Biochemist: The target is acyl carrier protein from Erwiniaceae: MVDKNIEKSVFDLIETYNGPGLFSSKRPVLKRETDLNDDFRMLPEDAYDLLVKYAETFNLNPKDINFQRYFPDDLSAPHAPITIDLLIRSAEIGVWQDIKL

The starting minibinder is: SEEEAKKLLEDLKKEIEELKEIADNNPEKAKEAVKRMKEILKILMEVKDKAPISEELKRQFQAVIFSAKLDIRGYGVEVDEEELKKLLQ

Co-folded model of the target and the binder:
Amino acid sequence: MVDKNIEKSVFDLIETYNGPGLFSSKRPVLKRETDLNDDFRMLPEDAYDLLVKYAETFNLNPKDINFQRYFPDDLSAPHAPITIDLLIRSAEIGVWQDIKL
Amino acid sequence: SEEEAKKLLEDLKKEIEELKEIADNNPEKAKEAVKRMKEILKILMEVKDKAPISEELKRQFQAVIFSAKLDIRGYGVEVDEEELKKLLQ
């Protein structure tokens, strides 16, 4: 129950941000390896909103989510991946699973 | 100027990281740290909104603003939730 319900809940939450692009009728298929920045291409504003709701929903502390690590202020800088798998694992464990990169 | 705003952004980012370290290691100082973070957030928002800076630098400010809002939410839950909800709208 916990693992399957958490996985579904995380996907359902992210799907609320999944819509066709400006010039595309296709919705991307979300997978655990999908990176919210590089693959799903969330605008930082939407990513912030998602992460606030995510932390609230799964009782994680927002201070542990280093936003700039995944959506850096310098867009040319390398960033850590922020995958749906990371969100699922963090929710299952109850602590944000910091990525060391 | 653009250069002055970049320097300010870098300085404020460093200060936020220092405040987080203080709050993490010294819970009794968390309220004071959050108060300073809120001041920094206001400075970041004012510069982003009013300074004559490039769109690229505005995006950089916005990313730091989002990060600071998450930090404040995380630490602020322990000190003053009513004030934080108003600020973090």

All structures and outcomes here are computed predictions for the binding interface, not measurements.

What does S67K do to the binder?

Structural biologist: It scores far below the start. The binder's Ser67, on helix 3, rests against the target's Gln68, and with lysine there the binder cannot be placed reliably. A long, charged side chain may not fit so close to the target.

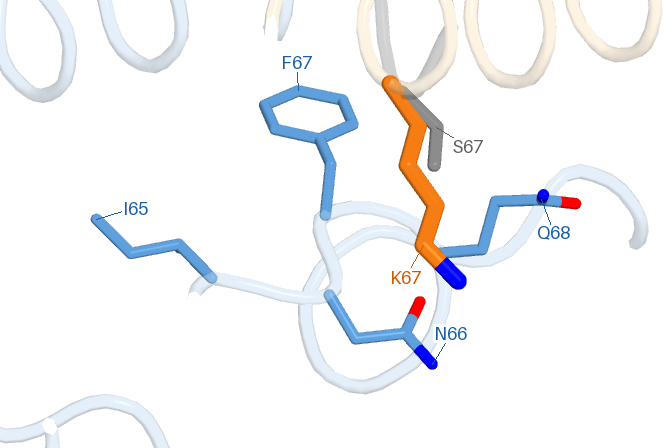
S67K laid onto the earlier pose near target Phe67 and Gln68, with the old side chain gray, the new one orange and target residues blue. Each close-up shows one of several predicted models, with close polar atoms joined by dashes; the text goes by what most predictions agree on, which may be fewer bonds.

Biochemist: What about R59G, on the same helix?

Structural biologist: It is predicted to be tolerated, scoring about level with the start, and is not kept. The binder's Arg59 only grazes the target's Leu75, and glycine makes no lasting contact, so there seems little to lose.

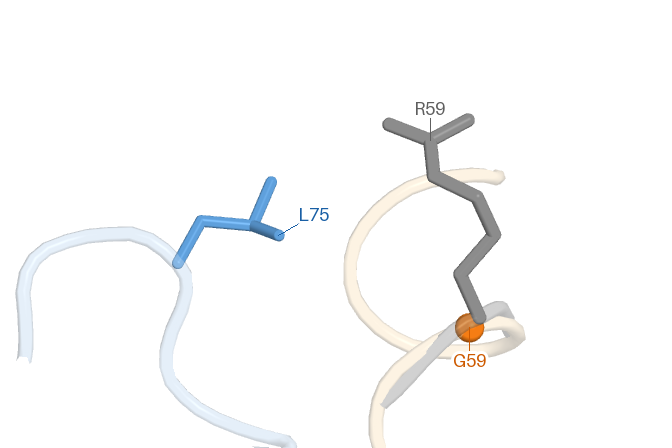
R59G beside target Leu75.

Biochemist: How does G74K/Y75F fare?

Structural biologist: It brings a large predicted loss. At the end of helix 3, the binder's Gly74 hydrogen-bonds through its backbone to target Asn61, while Tyr75, in the following loop, lies against target Lys63. The new design has no dependable binding position. Lysine may crowd the spot glycine occupies, but the two changes cannot be separated here.

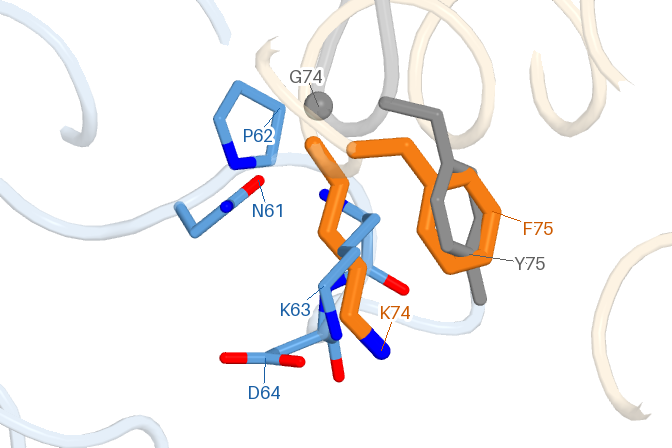
G74K/Y75F laid onto the earlier pose, near target Asn61, Pro62 and Lys63.

Biochemist: And Q60R/F66L?

Structural biologist: That scores above the start and becomes the best design so far. Both changes are on helix 3. Gln60 already touches the target's Asp73, and arginine adds a salt bridge to that acidic side chain. Leu66 meets the same largely hydrophobic patch as the bulkier phenylalanine: target Pro44, Glu45, Tyr48 and Phe67. The binder's Ser67 now also reaches target Phe67, and its Leu70 reaches target Ile65, which suggests a closer fit. Either change, or both, could be responsible.

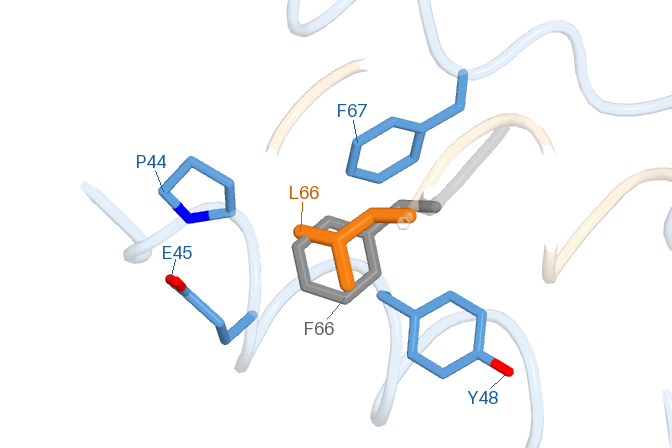
F66L among target Pro44, Glu45, Tyr48 and Phe67.

Biochemist: With that pair carried forward, what does R73K/G74N do?

Structural biologist: It is predicted to be very damaging. In the best design so far, the binder's Arg73 leans on target Val52 and Pro62, and Gly74 skims target Asn61, Pro62 and Lys63. Afterwards, the docking is too uncertain to read contacts from. Lysine keeps the charge but lacks arginine's broad, flat tip, and asparagine adds bulk, so either could disturb this end of the helix.

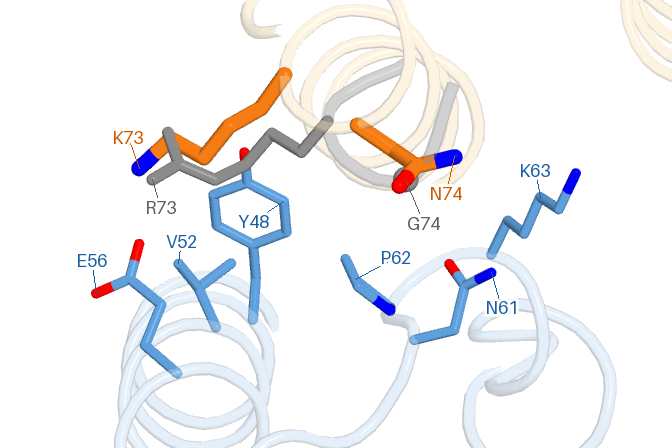
R73K/G74N near target Val52, Asn61, Pro62 and Lys63.

Biochemist: What happens with G74M alone?

Structural biologist: It scores far below the best design so far. Glycine's light contact with target Asn61, Pro62 and Lys63 gives way to a complex with no trustworthy arrangement. This isolates position 74, and I infer that the helix passes too near the target to accept a sizeable side chain. That would also fit the designs containing lysine or asparagine there.

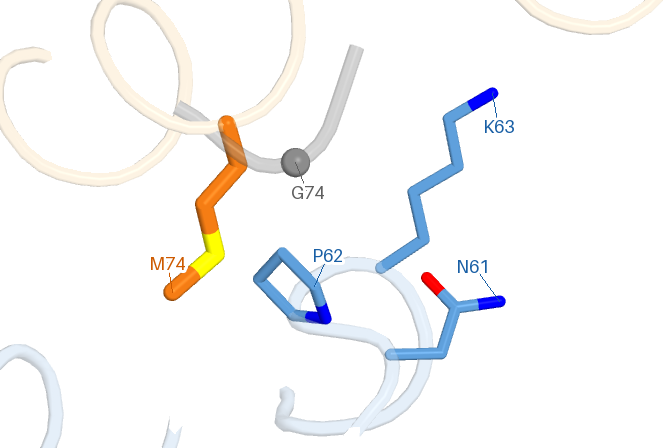
G74M beside target Asn61, Pro62 and Lys63.

Biochemist: How about K38I, on helix 2?

Structural biologist: It gives a predicted gain and is carried forward. Neither lysine nor isoleucine makes steady contact with the target. A backbone hydrogen bond appears elsewhere, from the binder's Leu88 to target Tyr48. Isoleucine might alter how the binder's helices settle together, but contacts at position 38 do not explain the result.

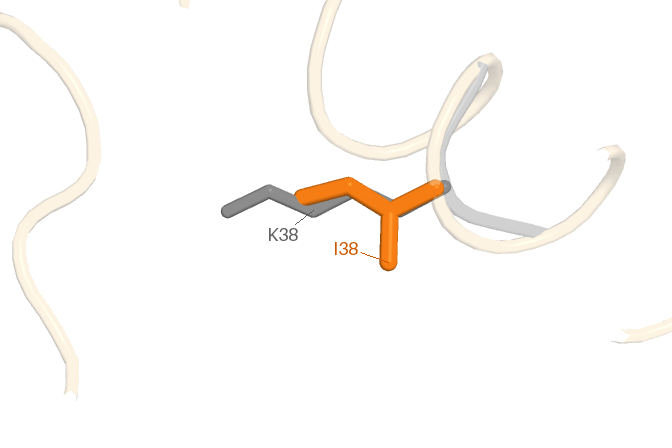
K38I, with no target residue close enough to draw.

Biochemist: What does R59W/V64R do?

Structural biologist: The predicted loss is large. By now the binder's Arg59 touches target Leu75 and hydrogen-bonds to the backbone of target Asp73, whereas tryptophan only brushes target Pro44. Replacing Val64, which sits against Asp73, gives an arginine that meets target Gln68 and forms its own salt bridge to Asp73. However, the binder's Arg60 loses its bridge and its Lys13 stops packing there. The new arginine may displace existing partners of that aspartate, though tryptophan could contribute too.

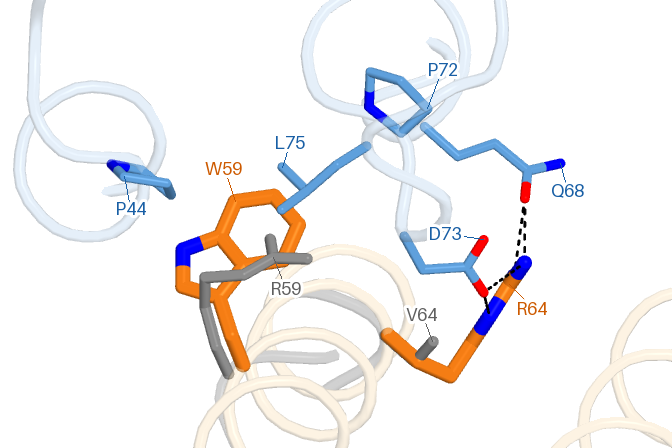
R59W/V64R with target Pro44, Gln68, Asp73 and Leu75.

Biochemist: And R60Q, which restores the starting residue?

Structural biologist: It scores below the best design so far. Glutamine still touches target Asp73 but cannot form the salt bridge, and the binder's Arg59 loses its hydrogen bond to that residue's backbone. With Leu66 unchanged, this indicates that Arg60 helps in its own right.

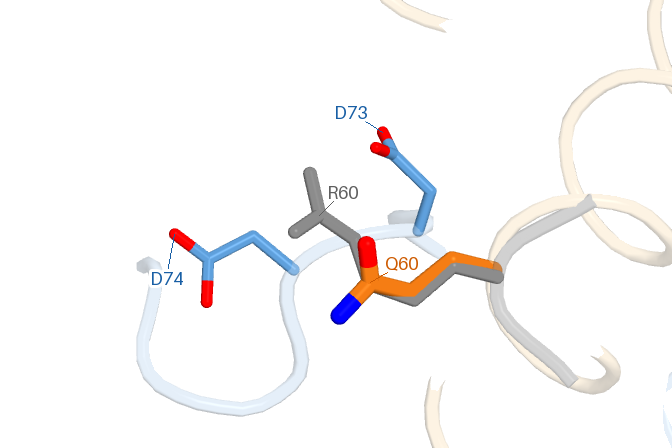
R60Q near target Asp73 and Asp74.

Biochemist: Where does R59A land?

Structural biologist: About level with the best design so far, so Arg59 stays. Alanine gives up both the hydrogen bond to target Asp73 and the contact with target Leu75. Together with the glycine result, this suggests that position 59 contributes little, even when it visibly touches the target.

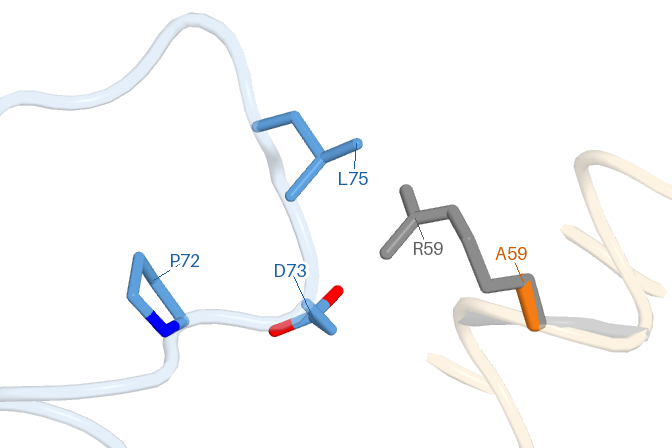
R59A near target Pro72, Asp73 and Leu75.

Biochemist: What is the prediction for L66N/S67Y?

Structural biologist: A large loss. The binder's Asn66 retains target Tyr48 and Phe67 but no longer reaches Pro44 and Glu45. Its Tyr67 meets target Phe67 and Gln68, as serine does. A polar amide probably covers the hydrophobic patch poorly, and tyrosine may be too big for serine's place, but neither effect is isolated.

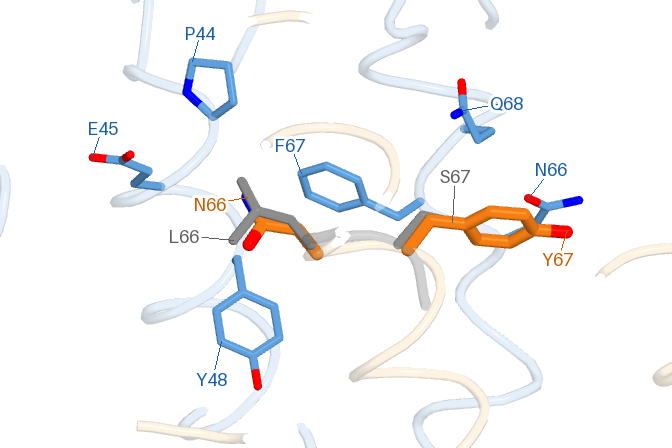
L66N/S67Y with target Pro44, Glu45, Tyr48, Phe67 and Gln68.

Biochemist: How does R60Q/L70Y compare?

Structural biologist: It falls far below the best design so far. The binder's Leu70, on helix 3, nestles among target Tyr48, Pro62, Ile65 and Phe67, while Arg60 bridges to target Asp73. With both replaced, no convincing placement emerges. R60Q alone costs less, so tyrosine probably adds damage, perhaps because its rigid ring and hydroxyl fit badly where leucine sits.

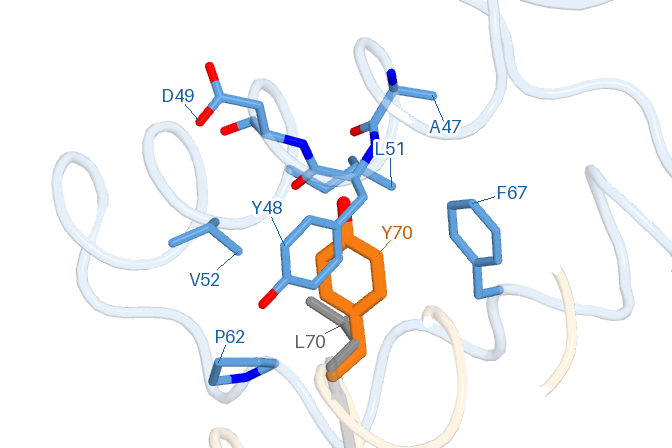
L70Y laid onto the earlier pose, near target Tyr48, Leu51, Pro62 and Phe67.

Biochemist: What about the neighbouring change, D71L?

Structural biologist: It is predicted to be damaging. The binder's Asp71 only just reaches target Lys63. Leucine makes fuller contact, and the binder's Lys20 gains a hydrogen bond to target Asn66, but its Leu70 loses touch with target Pro62. Removing a negative charge near a lysine, or shifting Leu70, may outweigh the new contacts.

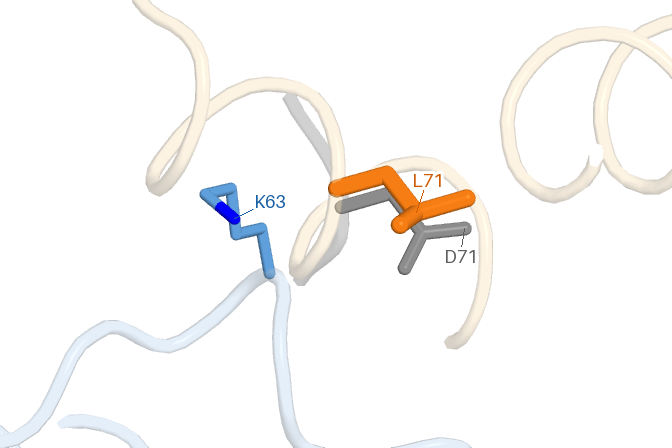
D71L beside target Lys63.

Biochemist: And K13H, on helix 1?

Structural biologist: That is a predicted loss. The binder's Lys13 lies against target Asp73 and forms a salt bridge with it. Histidine, shorter and mostly uncharged, merely grazes target Gln68, and the binder's Arg59 loses its hydrogen bond. The binder's Glu10 no longer sits near the like-charged Asp73, but any relief apparently fails to make up for the bridge.

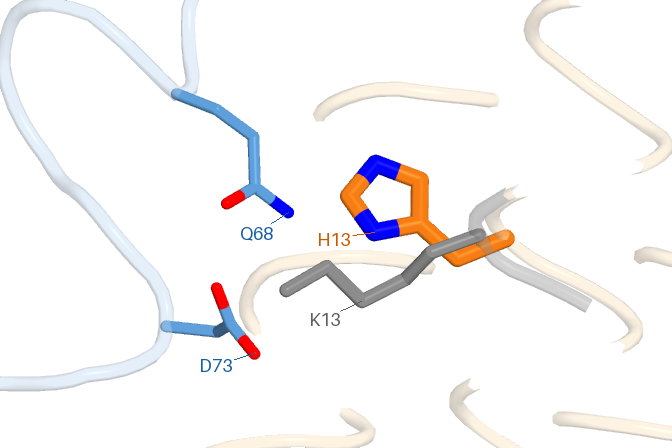
K13H with target Gln68 and Asp73.

Biochemist: What comes of L70Y/G74N?

Structural biologist: It is predicted to be severely damaging. The binder's Leu70 normally fills the hydrophobic patch around target Tyr48 and Phe67, and the backbone of its Gly74 bonds to target Asn61. This design has no reliable docked arrangement. Both changes add bulk, so crowding is plausible, although neither appears alone in any design.

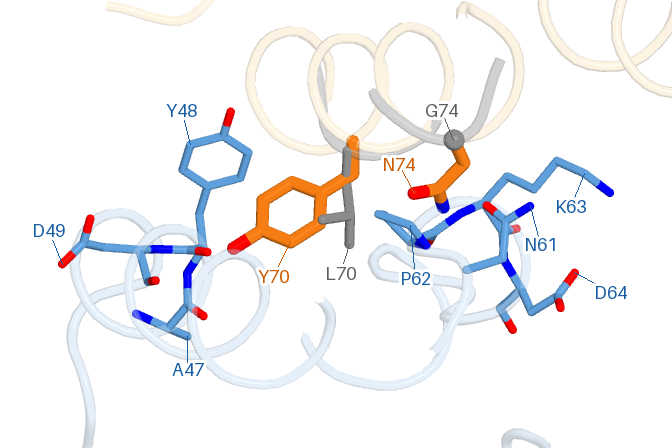
L70Y/G74N laid onto the earlier pose, near target Tyr48, Asn61, Pro62 and Lys63.

Biochemist: How does R73Y/Y75I score?

Structural biologist: Far below the best design so far. The binder's Tyr73 keeps arginine's contacts with target Val52 and Pro62, but hydrogen-bonds to target Glu56 instead of Tyr48. Its Ile75 still meets target Lys63. Meanwhile, the binder's Gly74 loses its bond to target Asn61, and Arg59 loses target Asp73 and Leu75. The helix may sit differently, through either change or both.

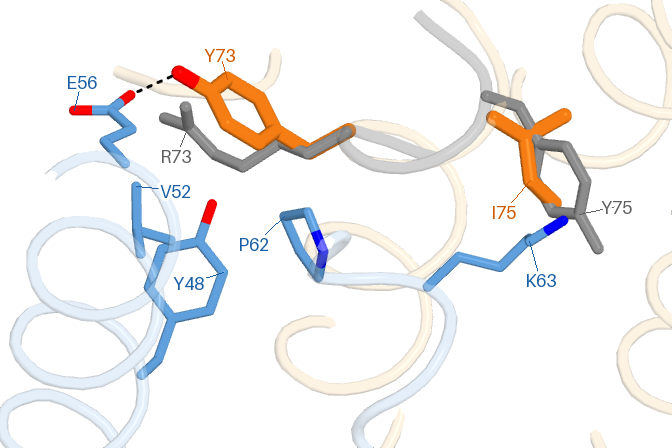
R73Y/Y75I with target Tyr48, Val52, Glu56, Pro62 and Lys63.

Biochemist: What does R60L give?

Structural biologist: A predicted loss. Leucine stays against target Asp73 without a salt bridge, and the binder's Arg59 loses its contacts, while its Glu10 is no longer near that aspartate. Since both polar glutamine and hydrophobic leucine score below arginine, positive charge is the likely advantage here.

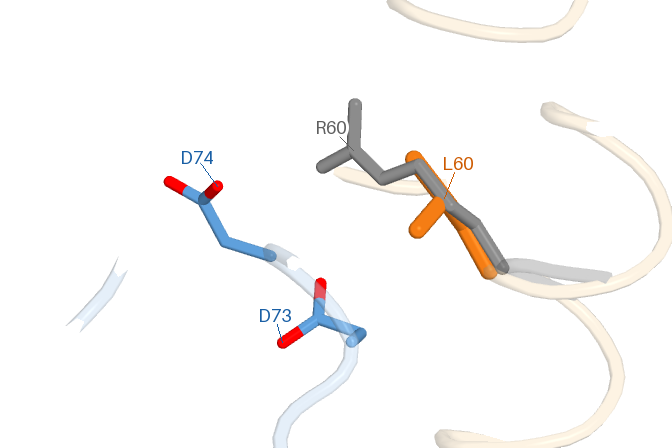
R60L near target Asp73 and Asp74.

Biochemist: And Y75W, in the loop?

Structural biologist: It scores below the best design so far. Tryptophan rests on target Lys63 just as tyrosine does, but the binder's Arg59 loses its contacts and its Leu88 loses the bond to target Tyr48. The larger ring may nudge the binder out of position; the local contact alone does not explain the loss.

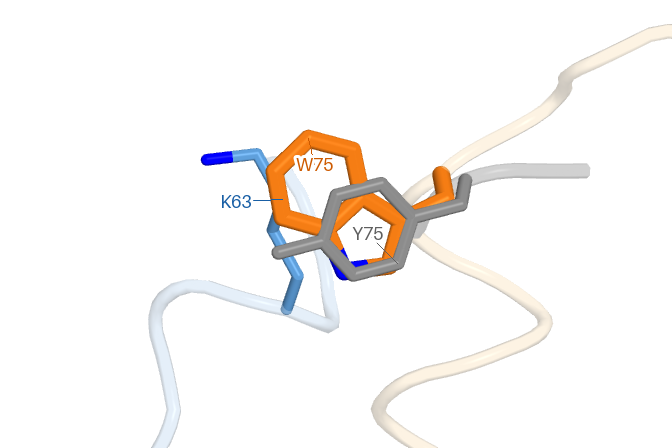
Y75W beside target Lys63.

Biochemist: What about G76P?

Structural biologist: It is predicted to be advantageous and is kept. Neither glycine nor proline at this loop position has a lasting contact with the target, so contacts offer no explanation. Proline restricts the backbone and might steady the loop next to the binder's Gly74 and Tyr75.

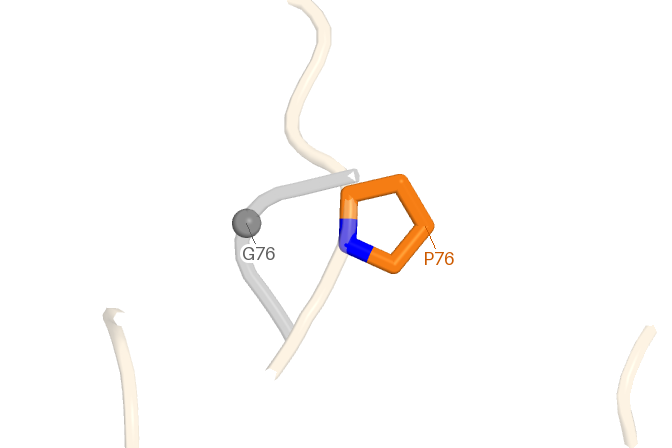
G76P, with no target residue near enough to draw.

Biochemist: Which design is best overall?

Structural biologist: The one carrying K38I/Q60R/F66L/G76P, which scores far above the start and has a confidently predicted interface: SEEEAKKLLEDLKKEIEELKEIADNNPEKAKEAVKRMIEILKILMEVKDKAPISEELKRRFQAVILSAKLDIRGYPVEVDEEELKKLLQ

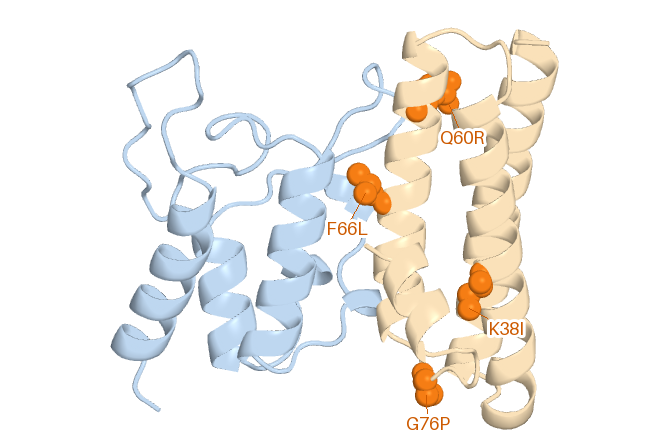
The whole final complex, with the target pale blue, the binder pale orange and side chains that differ from the start as orange spheres.

Biochemist: So what does this target want from a binder?

Structural biologist: The predictions favor an interface carried by helix 3, with medium-sized hydrophobic side chains, Leu66 and Leu70, covering the patch around target Tyr48 and Phe67. They also favor positive charges at binder positions 13 and 60, both bridging to target Asp73, with Val64 alongside. Toward the other end, the best design keeps Arg73 against target Tyr48, Val52 and Pro62, and pairs target Lys63 with binder Tyr75 and Asp24.

They favor small residues at binder positions 67 and 74, serine and glycine respectively, and aspartate over leucine at 71. Away from the target, Ile38 and Pro76 help for uncertain reasons, while position 59 tolerates small replacements.

What they disfavor is added bulk at 67, 74 or 75 and the loss of either salt bridge to target Asp73. Tyrosine at 70, asparagine at 66, arginine at 64 and replacements for Arg73 also look best avoided, though that evidence comes only from paired changes.